The starting design was a 117-residue nanobody set against a DUF317 domain-containing protein, with its CDR2 along one target loop and its CDR3 reaching across the neighbouring strands. None of the binders described here was made or assayed, so their structures and all effects on binding are predictions.

Target sequence: MSWASWTTSGVFAGTGGVRTEEAGILSGDLTVHTTWSDGQASVAVQYSGSSDWFTLAGSPVPCPSEEESRAFHQSVVEAVRAGAGATVPPDGTAPAAPPTPAS

Starting nanobody: DVQLVESGGGVVQPGGSLRLSCVASGYAVSDLQHGWYRQAPGKEREKVAHILFSDRILYADSAKGRFTISRDESKNTVYLQMNSLRPEDTAAYYCRAEDFEEGKIYWGQGTLVTVSS

Structure prediction before any mutation:
Amino acid sequence: MSWASWTTSGVFAGTGGVRTEEAGILSGDLTVHTTWSDGQASVAVQYSGSSDWFTLAGSPVPCPSEEESRAFHQSVVEAVRAGAGATVPPDGTAPAAPPTPAS
Amino acid sequence: DVQLVESGGGVVQPGGSLRLSCVASGYAVSDLQHGWYRQAPGKEREKVAHILFSDRILYADSAKGRFTISRDESKNTVYLQMNSLRPEDTAAYYCRAEDFEEGKIYWGQGTLVTVSS
Repeated sequence: MSWASWTTSGVFAGTGGVRTEEAGILSGDLTVHTTWSDGQASVAVQYSGSSDWFTLAGSPVPCPSEEESRAFHQSVVEAVRAGAGATVPPDGTAPAAPPTPAS
Repeated sequence: DVQLVESGGGVVQPGGSLRLSCVASGYAVSDLQHGWYRQAPGKEREKVAHILFSDRILYADSAKGRFTISRDESKNTVYLQMNSLRPEDTAAYYCRAEDFEEGKIYWGQGTLVTVSS
């Protein structure tokens, strides 16, 4: 019926990069694109400014609503920044609450 | 309606060659990214080759040096040329197209390749 998408550019993959279906590990300056449709979220990445898209491994995942897909997109961006061969977080839910900062 | 129809499979002896075709309808092949996958009985579907928007080509290790993916925009067709075929290449071969804007993946119905030893 309806769909939504979220795009974040300038996401530098952490050490170990991210795992994609087409090319294996990518690292460097990535653009992350999440599309929500029909209760699912799909995640693709490209090198920022390039034309080629790659499917982030583990995509698609269940995602019940557009609102949840926005939070999910943010969790994907954080996973990409962490690197370590990141894949799509497994269930499409928002990331765990941030840890309390050490003071 | 996006549709993909594979053809060109068949029975071939080891060392032989086959050319698979994937005729696309409902879109121009230049608008989506494409790949070939295969699935042997009792195994998971596995990547064989991809051709990207930039014309960069990615092959699985098992396909490198033997298989060539290409597309012909005038025939709206994606090809997989398979040379030096081995019994291990026996599988159903599937064409894949991906619409990254809408997050949709399209598959053909598959074409069977049998390499008899």

Residues are numbered sequentially along each chain, without an antibody numbering scheme. In CDR2, L52, F53 and S54 met the target loop from S51 to F54, whose W53 also accepted a backbone hydrogen bond from Q33 of CDR1. The binder's K47, H50 and L58 gathered around target E22. In CDR3, F100 lay against target A44, W53 and F54, and E102 against target W3. Each mutant was built on the template, the best design up to that point, and compared with it.

The first mutant, Q33Y with R56H, scored far below the template and could not be placed reliably on the target. Q33 in CDR1 had both leaned on target W53 and bonded to its backbone, whereas R56 in CDR2 only grazed target D52 and F54. A rigid tyrosine may have been unable to reproduce the glutamine's bond.

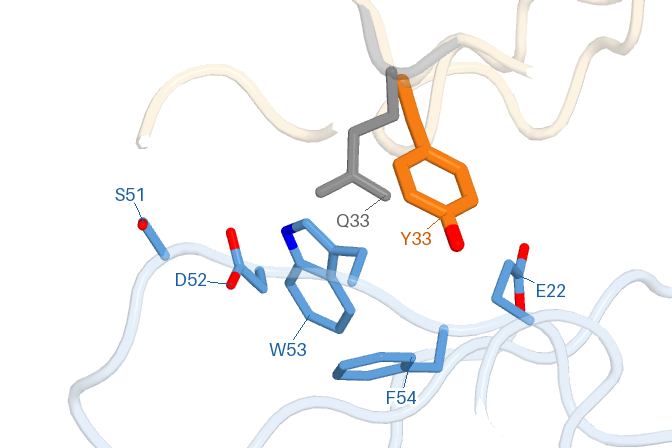
Q33Y near target E22 and S51 to F54, with the mutant laid onto the template's pose; in close-ups the old side chain is gray, the new one orange and target residues blue. These views use one predicted model apiece and draw its polar contacts as dashes; some don't hold up in repeat predictions, and the text doesn't count them.

L52D with F100A was predicted to bind far worse, and no dependable pose emerged. The binder's L52 had rested on target D52 and F54, so an aspartate there would bring like charges together. Alanine at 100 removed the ring that covered target A44, W53 and F54. Either could have been costly.

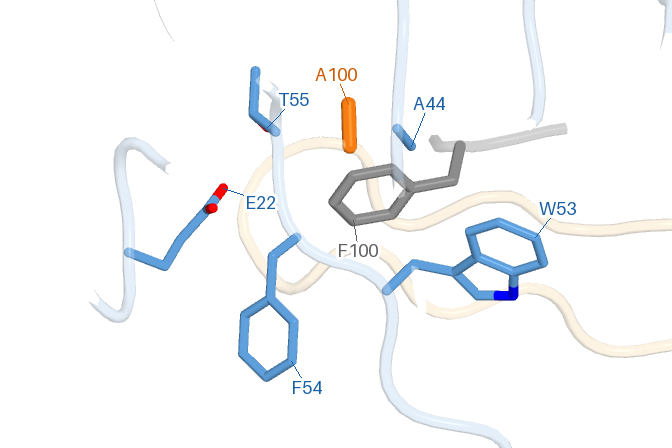
F100A beside target E22, A44, W53, F54 and T55.

With E98W and E102L, both in CDR3, the mutant came out ahead in the prediction. E98 had hydrogen-bonded to target T55 but sat close to the like charge of target E22. Tryptophan removed that charge and spread over target A44, W53, F54 and T55, while leucine offered target W3 a nonpolar partner. The binder's F100 exchanged target F54 for H33, and hydrogen bonds from R96 to target T55 and G103 to target S42 lapsed. Better burial of nonpolar surface plausibly outweighed those bonds, though the credit could not be divided. Both substitutions entered the template.

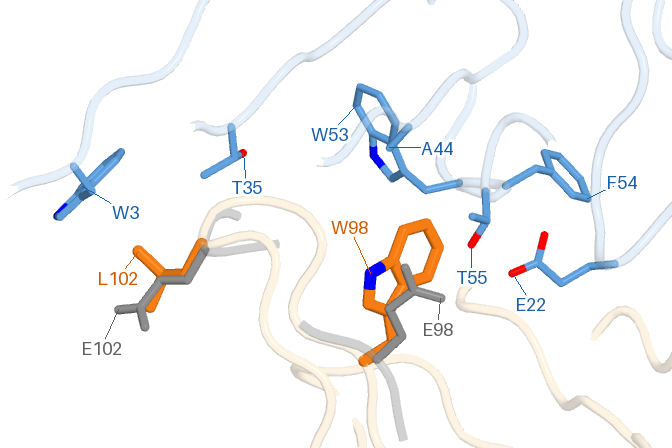
E98W and E102L among target W3, E22, T35, A44, W53, F54 and T55.

The CDR3 pair F100L and G103H was far inferior by the score, with no trustworthy placement. F100 had contacted target H33, A44 and W53, and its backbone bonded to target T35. Leucine offered less flat surface, while histidine added bulk where G103 had passed lightly by target T35 and S42.

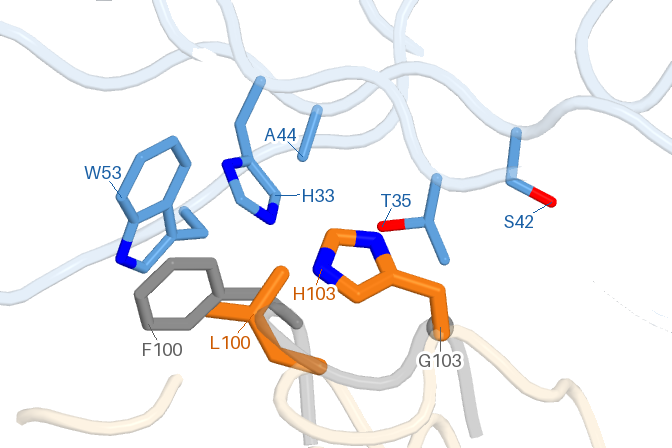
F100L and G103H with target H33, T35, S42, A44 and W53.

H50M and E101H together fell far behind in the prediction. Methionine kept the CDR2 contact with target E22, but H101 in CDR3 only brushed target W3 and T35, losing the glutamate's backbone bond to T35. The binder's Q33 also lost its bond to target W53, and F53 and L58 let go of target S51 and E22. New hydrogen bonds to target S37, S42 and T55 apparently did not compensate.

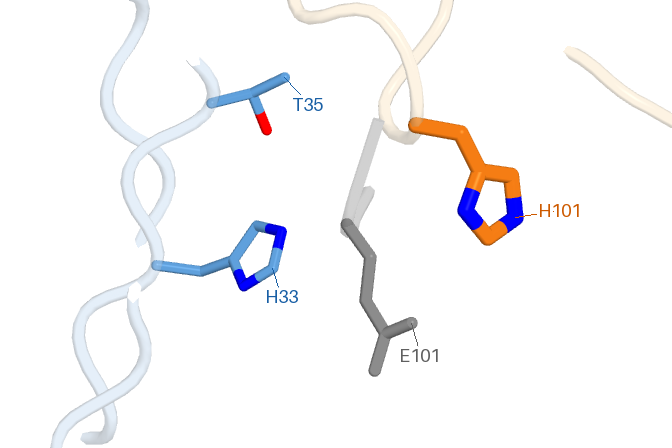
E101H next to target H33 and T35.

The mutant carrying R56P and L102V scored far below the template. Proline settled against target D52, which the arginine had scarcely reached, but the shorter valine left target W3 and merely skimmed T35 and S37. The binder's F53 and F100 lost contact with target W53 and A44, respectively. These nonpolar losses may have mattered more than a new salt bridge from binder K104 to target D38.

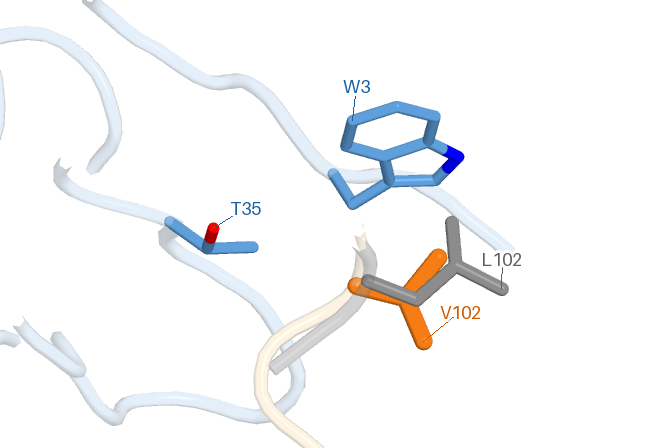
L102V with target W3 and T35.

Binding was predicted to be much worse for L52R with G103Q, and the model found no convincing pose. Arginine might have seemed a good partner for target D52, but the leucine it replaced had also covered the ring of target F54. Glutamine, meanwhile, put a side chain where CDR3 may have relied on glycine's flexibility.

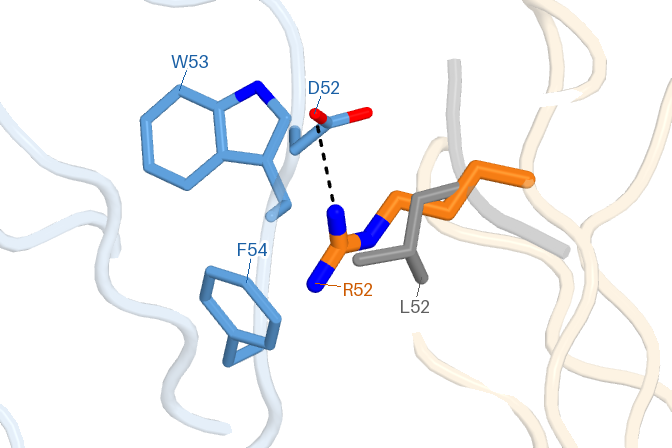
L52R by target D52, W53 and F54.

L52I with L102F was also far inferior by the score and lacked a reliable pose. Both substitutions preserved nonpolar character, at 52 against target D52 and F54 and at 102 against target W3. Isoleucine branches closer to the backbone and phenylalanine is larger and flatter, so shape may have been the difficulty.

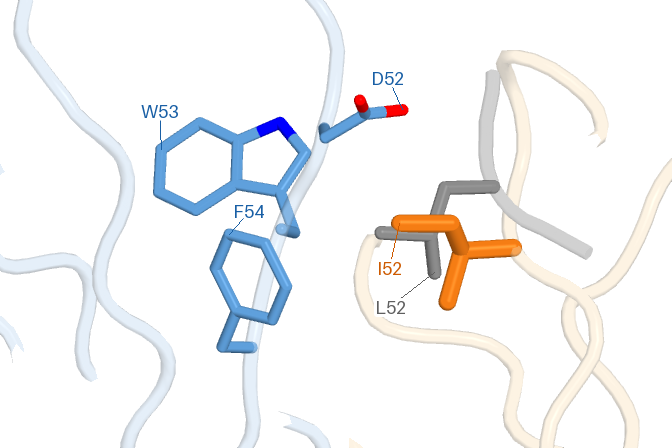
L52I alongside target D52, W53 and F54.

Combining L58S with L102M gave much worse predicted binding. In CDR2, serine traded the leucine's contact with target E22 and A23 for a hydrogen bond to the E22 backbone. Methionine stayed on target W3 and added a backbone bond to it, while the binder's F100 lost target A44. The new bonds, which must compete with water, seemed a poor exchange for buried surface.

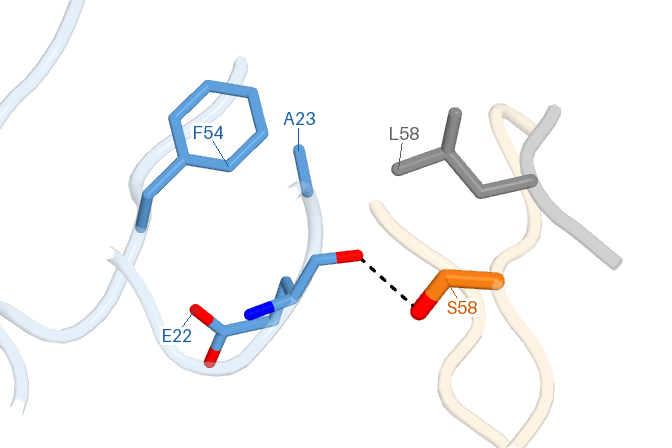
L58S near target E22, A23 and F54.

S54G and F100Y came out far behind in the prediction. The binder's S54 had held target D52 through both side chain and backbone, and glycine made no lasting contact. Tyrosine touched and hydrogen-bonded to target W53 but gave up the phenylalanine's contacts with target H33, T35 and A44. A restored bond from binder G103 to target S42 and a salt bridge from K104 to target D38 did not rescue the mutant.

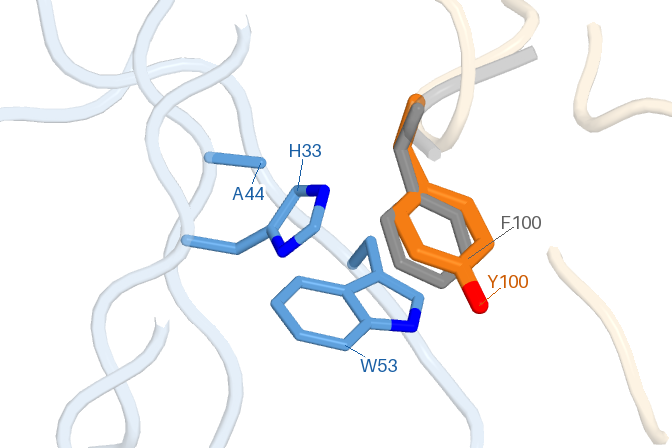
F100Y with target H33, A44 and W53.

The CDR2 mutant S54Y with L58V scored far lower than the template and had no credible placement. A tyrosine hydroxyl lies much farther from the backbone than a serine's and probably could not make the same bond to target D52. Valine offered less reach toward target E22 and A23.

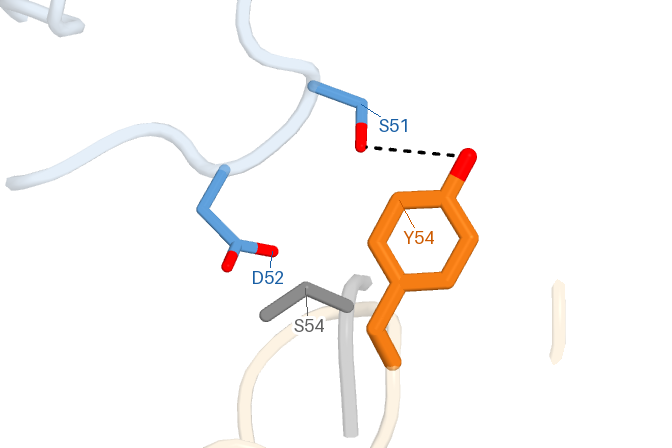
S54Y beside target S51 and D52.

F100P paired with G103R was predicted to bind far worse. Proline retained target A44 and W53 and the backbone bond to target T35, though it lost H33. Arginine, unlike the glycine before it, lay against target W3 and T35, and the binder's L102 and E101 lost their respective holds on those same residues. The arginine may thus have displaced its neighbours, despite gains by binder Q33 at target W53 and R96 at target T55.

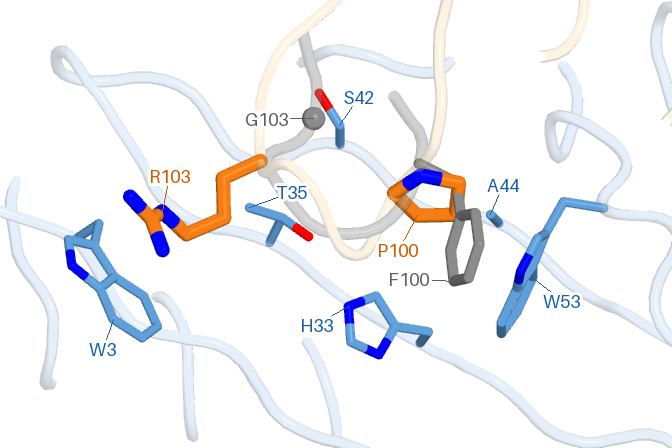
F100P and G103R among target W3, H33, T35, S42, A44 and W53.

F100P paired with D99N was far superior by the score. Position 99 in CDR3 made no stable contact as either residue, and proline kept only target W53 of the phenylalanine's partners. The binder's Q33 gained contact with W53, L102 added a backbone bond to target W3, and the backbone bond of E101 moved from target T35 to H33. These contacts hardly explained so large a gain. Proline may have stiffened a favourable loop shape, or removing the aspartate's charge may have helped against an acidic target. The contrast with the preceding mutant showed that the effect of P100 could not be judged apart from its neighbours. Both substitutions were carried into the template.

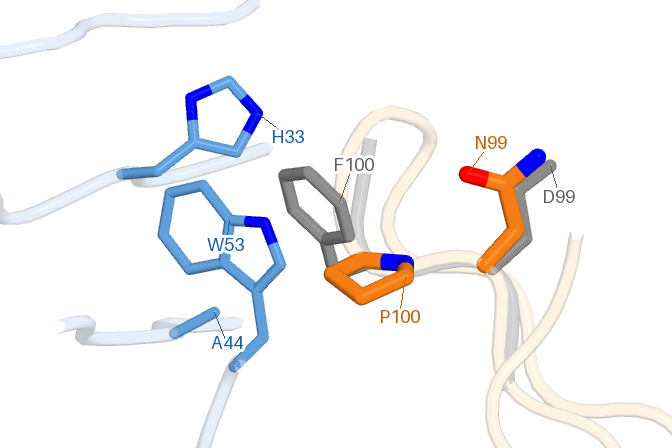
F100P and D99N with target H33, A44 and W53.

L58M with R96T scored below the new template. Methionine preserved the contacts with target E22 and A23, and threonine lost only the faint approach of R96, in CDR3, to target E22 and T55. With so little change in contacts, the loss of positive charge near E22 or the greater flexibility of methionine were only possible explanations.

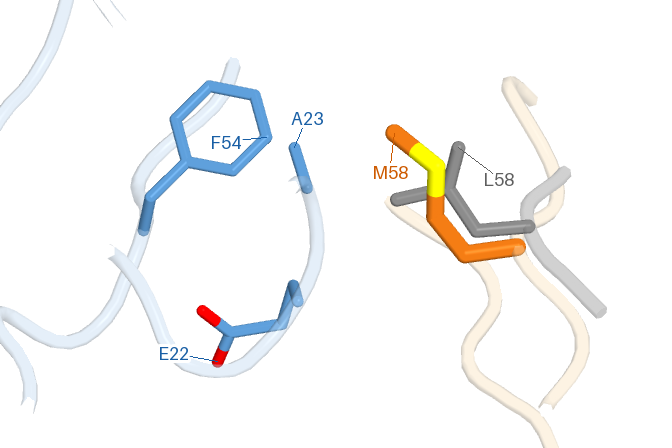
L58M against target E22, A23 and F54.

For S54T with R56N, the prediction was about level with the template, which was retained. Threonine kept both of the serine's hydrogen bonds to target D52 and added some packing there, while asparagine stayed marginal to the interface. The binder's L58 gained target F54 as F53 lost target S51. Keeping a hydroxyl close to the backbone probably made the exchange tolerable.

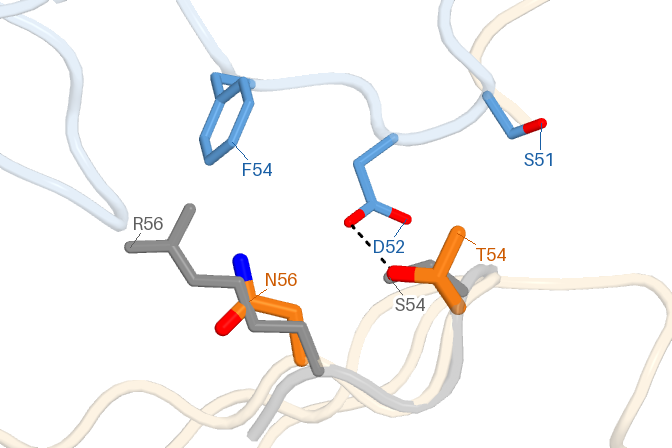
S54T and R56N near target S51, D52 and F54.

The aromatic pair E101Y and L102W was predicted to bind much worse. Tyrosine lay on target H33 and W53, with its backbone bond shifted from H33 to T35. Tryptophan still touched target W3 but lost the leucine's backbone bond. The binder's W98 gained target E22 and lost A44, P100 gained target F54, and Q33 and F53 lost packing against target W53 and S51. The two large rings seemed to rearrange the interface without improving its fit.

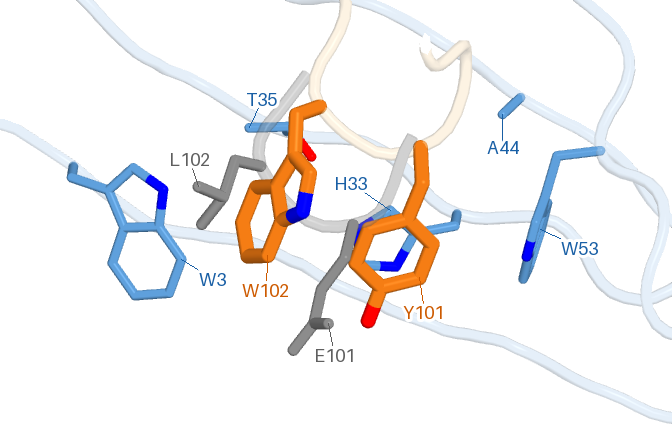
E101Y and L102W among target W3, H33, T35, A44 and W53.

L52I with L58Y finished far behind the template in the prediction. Isoleucine kept target D52 and F54, and tyrosine added F54 to the leucine's contacts with target E22 and A23. The only contact lost was between binder F53 and target S51, which had also disappeared without penalty in the S54T mutant. The contacts therefore left this drop unexplained.

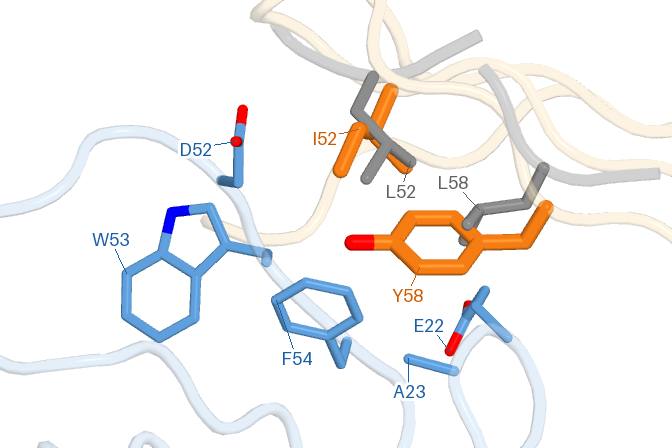
L58Y and L52I with target E22, A23, D52, W53 and F54.

Q33N with P100M proved far inferior by the score, and its pose was uncertain. Both original residues had touched target W53. Asparagine, one methylene shorter than glutamine, may have fallen short of the W53 backbone, and methionine lifted the constraint that proline placed on CDR3.

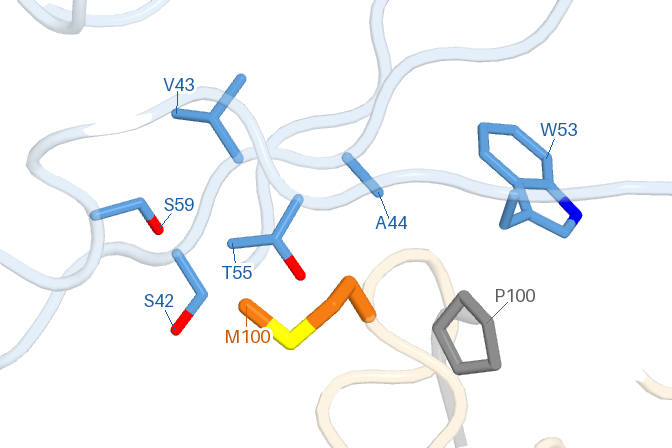
P100M with target S42, V43, A44, W53, T55 and S59, the mutant laid onto the template's pose.

W98Q with L102Q scored far below the template. Glutamine at 98 replaced the tryptophan's broad cover of target A44, W53, F54 and T55 with a hydrogen bond to T55. At 102 it still touched target W3 but lacked the backbone bond. New bonds from binder Y37, E101 and K104 to target E21, T35 and S37, respectively, apparently could not make up for the lost nonpolar surface.

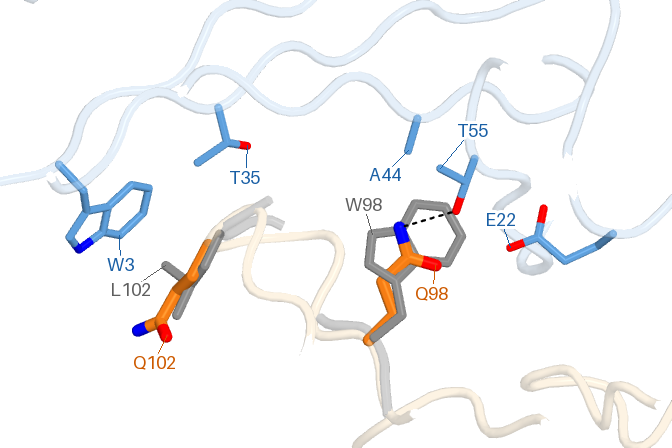
W98Q and L102Q with target W3, E22, T35, A44 and T55, the old binder laid onto the new pose.

The best design overall carried E98W, D99N, F100P and E102L, all in CDR3. It was predicted to bind far better than the start, with a confidently modelled interface.

Final nanobody: DVQLVESGGGVVQPGGSLRLSCVASGYAVSDLQHGWYRQAPGKEREKVAHILFSDRILYADSAKGRFTISRDESKNTVYLQMNSLRPEDTAAYYCRAWNPELGKIYWGQGTLVTVSS

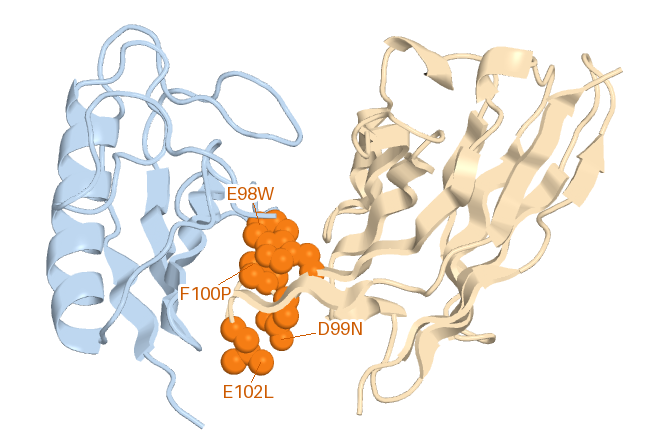
The whole final complex, with the target pale blue, the binder pale orange and the side chains that differ from the start as orange spheres.

The predictions favoured a binder that surrounded the target loop from S51 to T55, especially W53, which was touched by binder Q33, F53, W98 and P100. Since substitutions always came in pairs, the preferences at single positions remained inferences. In CDR3 they pointed to a broad aromatic residue at 98, proline at 100 together with asparagine at 99, and leucine at 102 against target W3. Elsewhere they favoured keeping glutamine at 33 for the target W53 backbone, a small hydroxyl residue at 54 for target D52, and leucines at 52 and 58 against target F54 and the E22–A23 loop, with binder K47 and H50 still meeting target E21 and E22. They argued against acidic side chains near target E22 or D52, bulky replacements at binder positions 101 to 103, and giving up fitted nonpolar contacts for extra hydrogen bonds or salt bridges.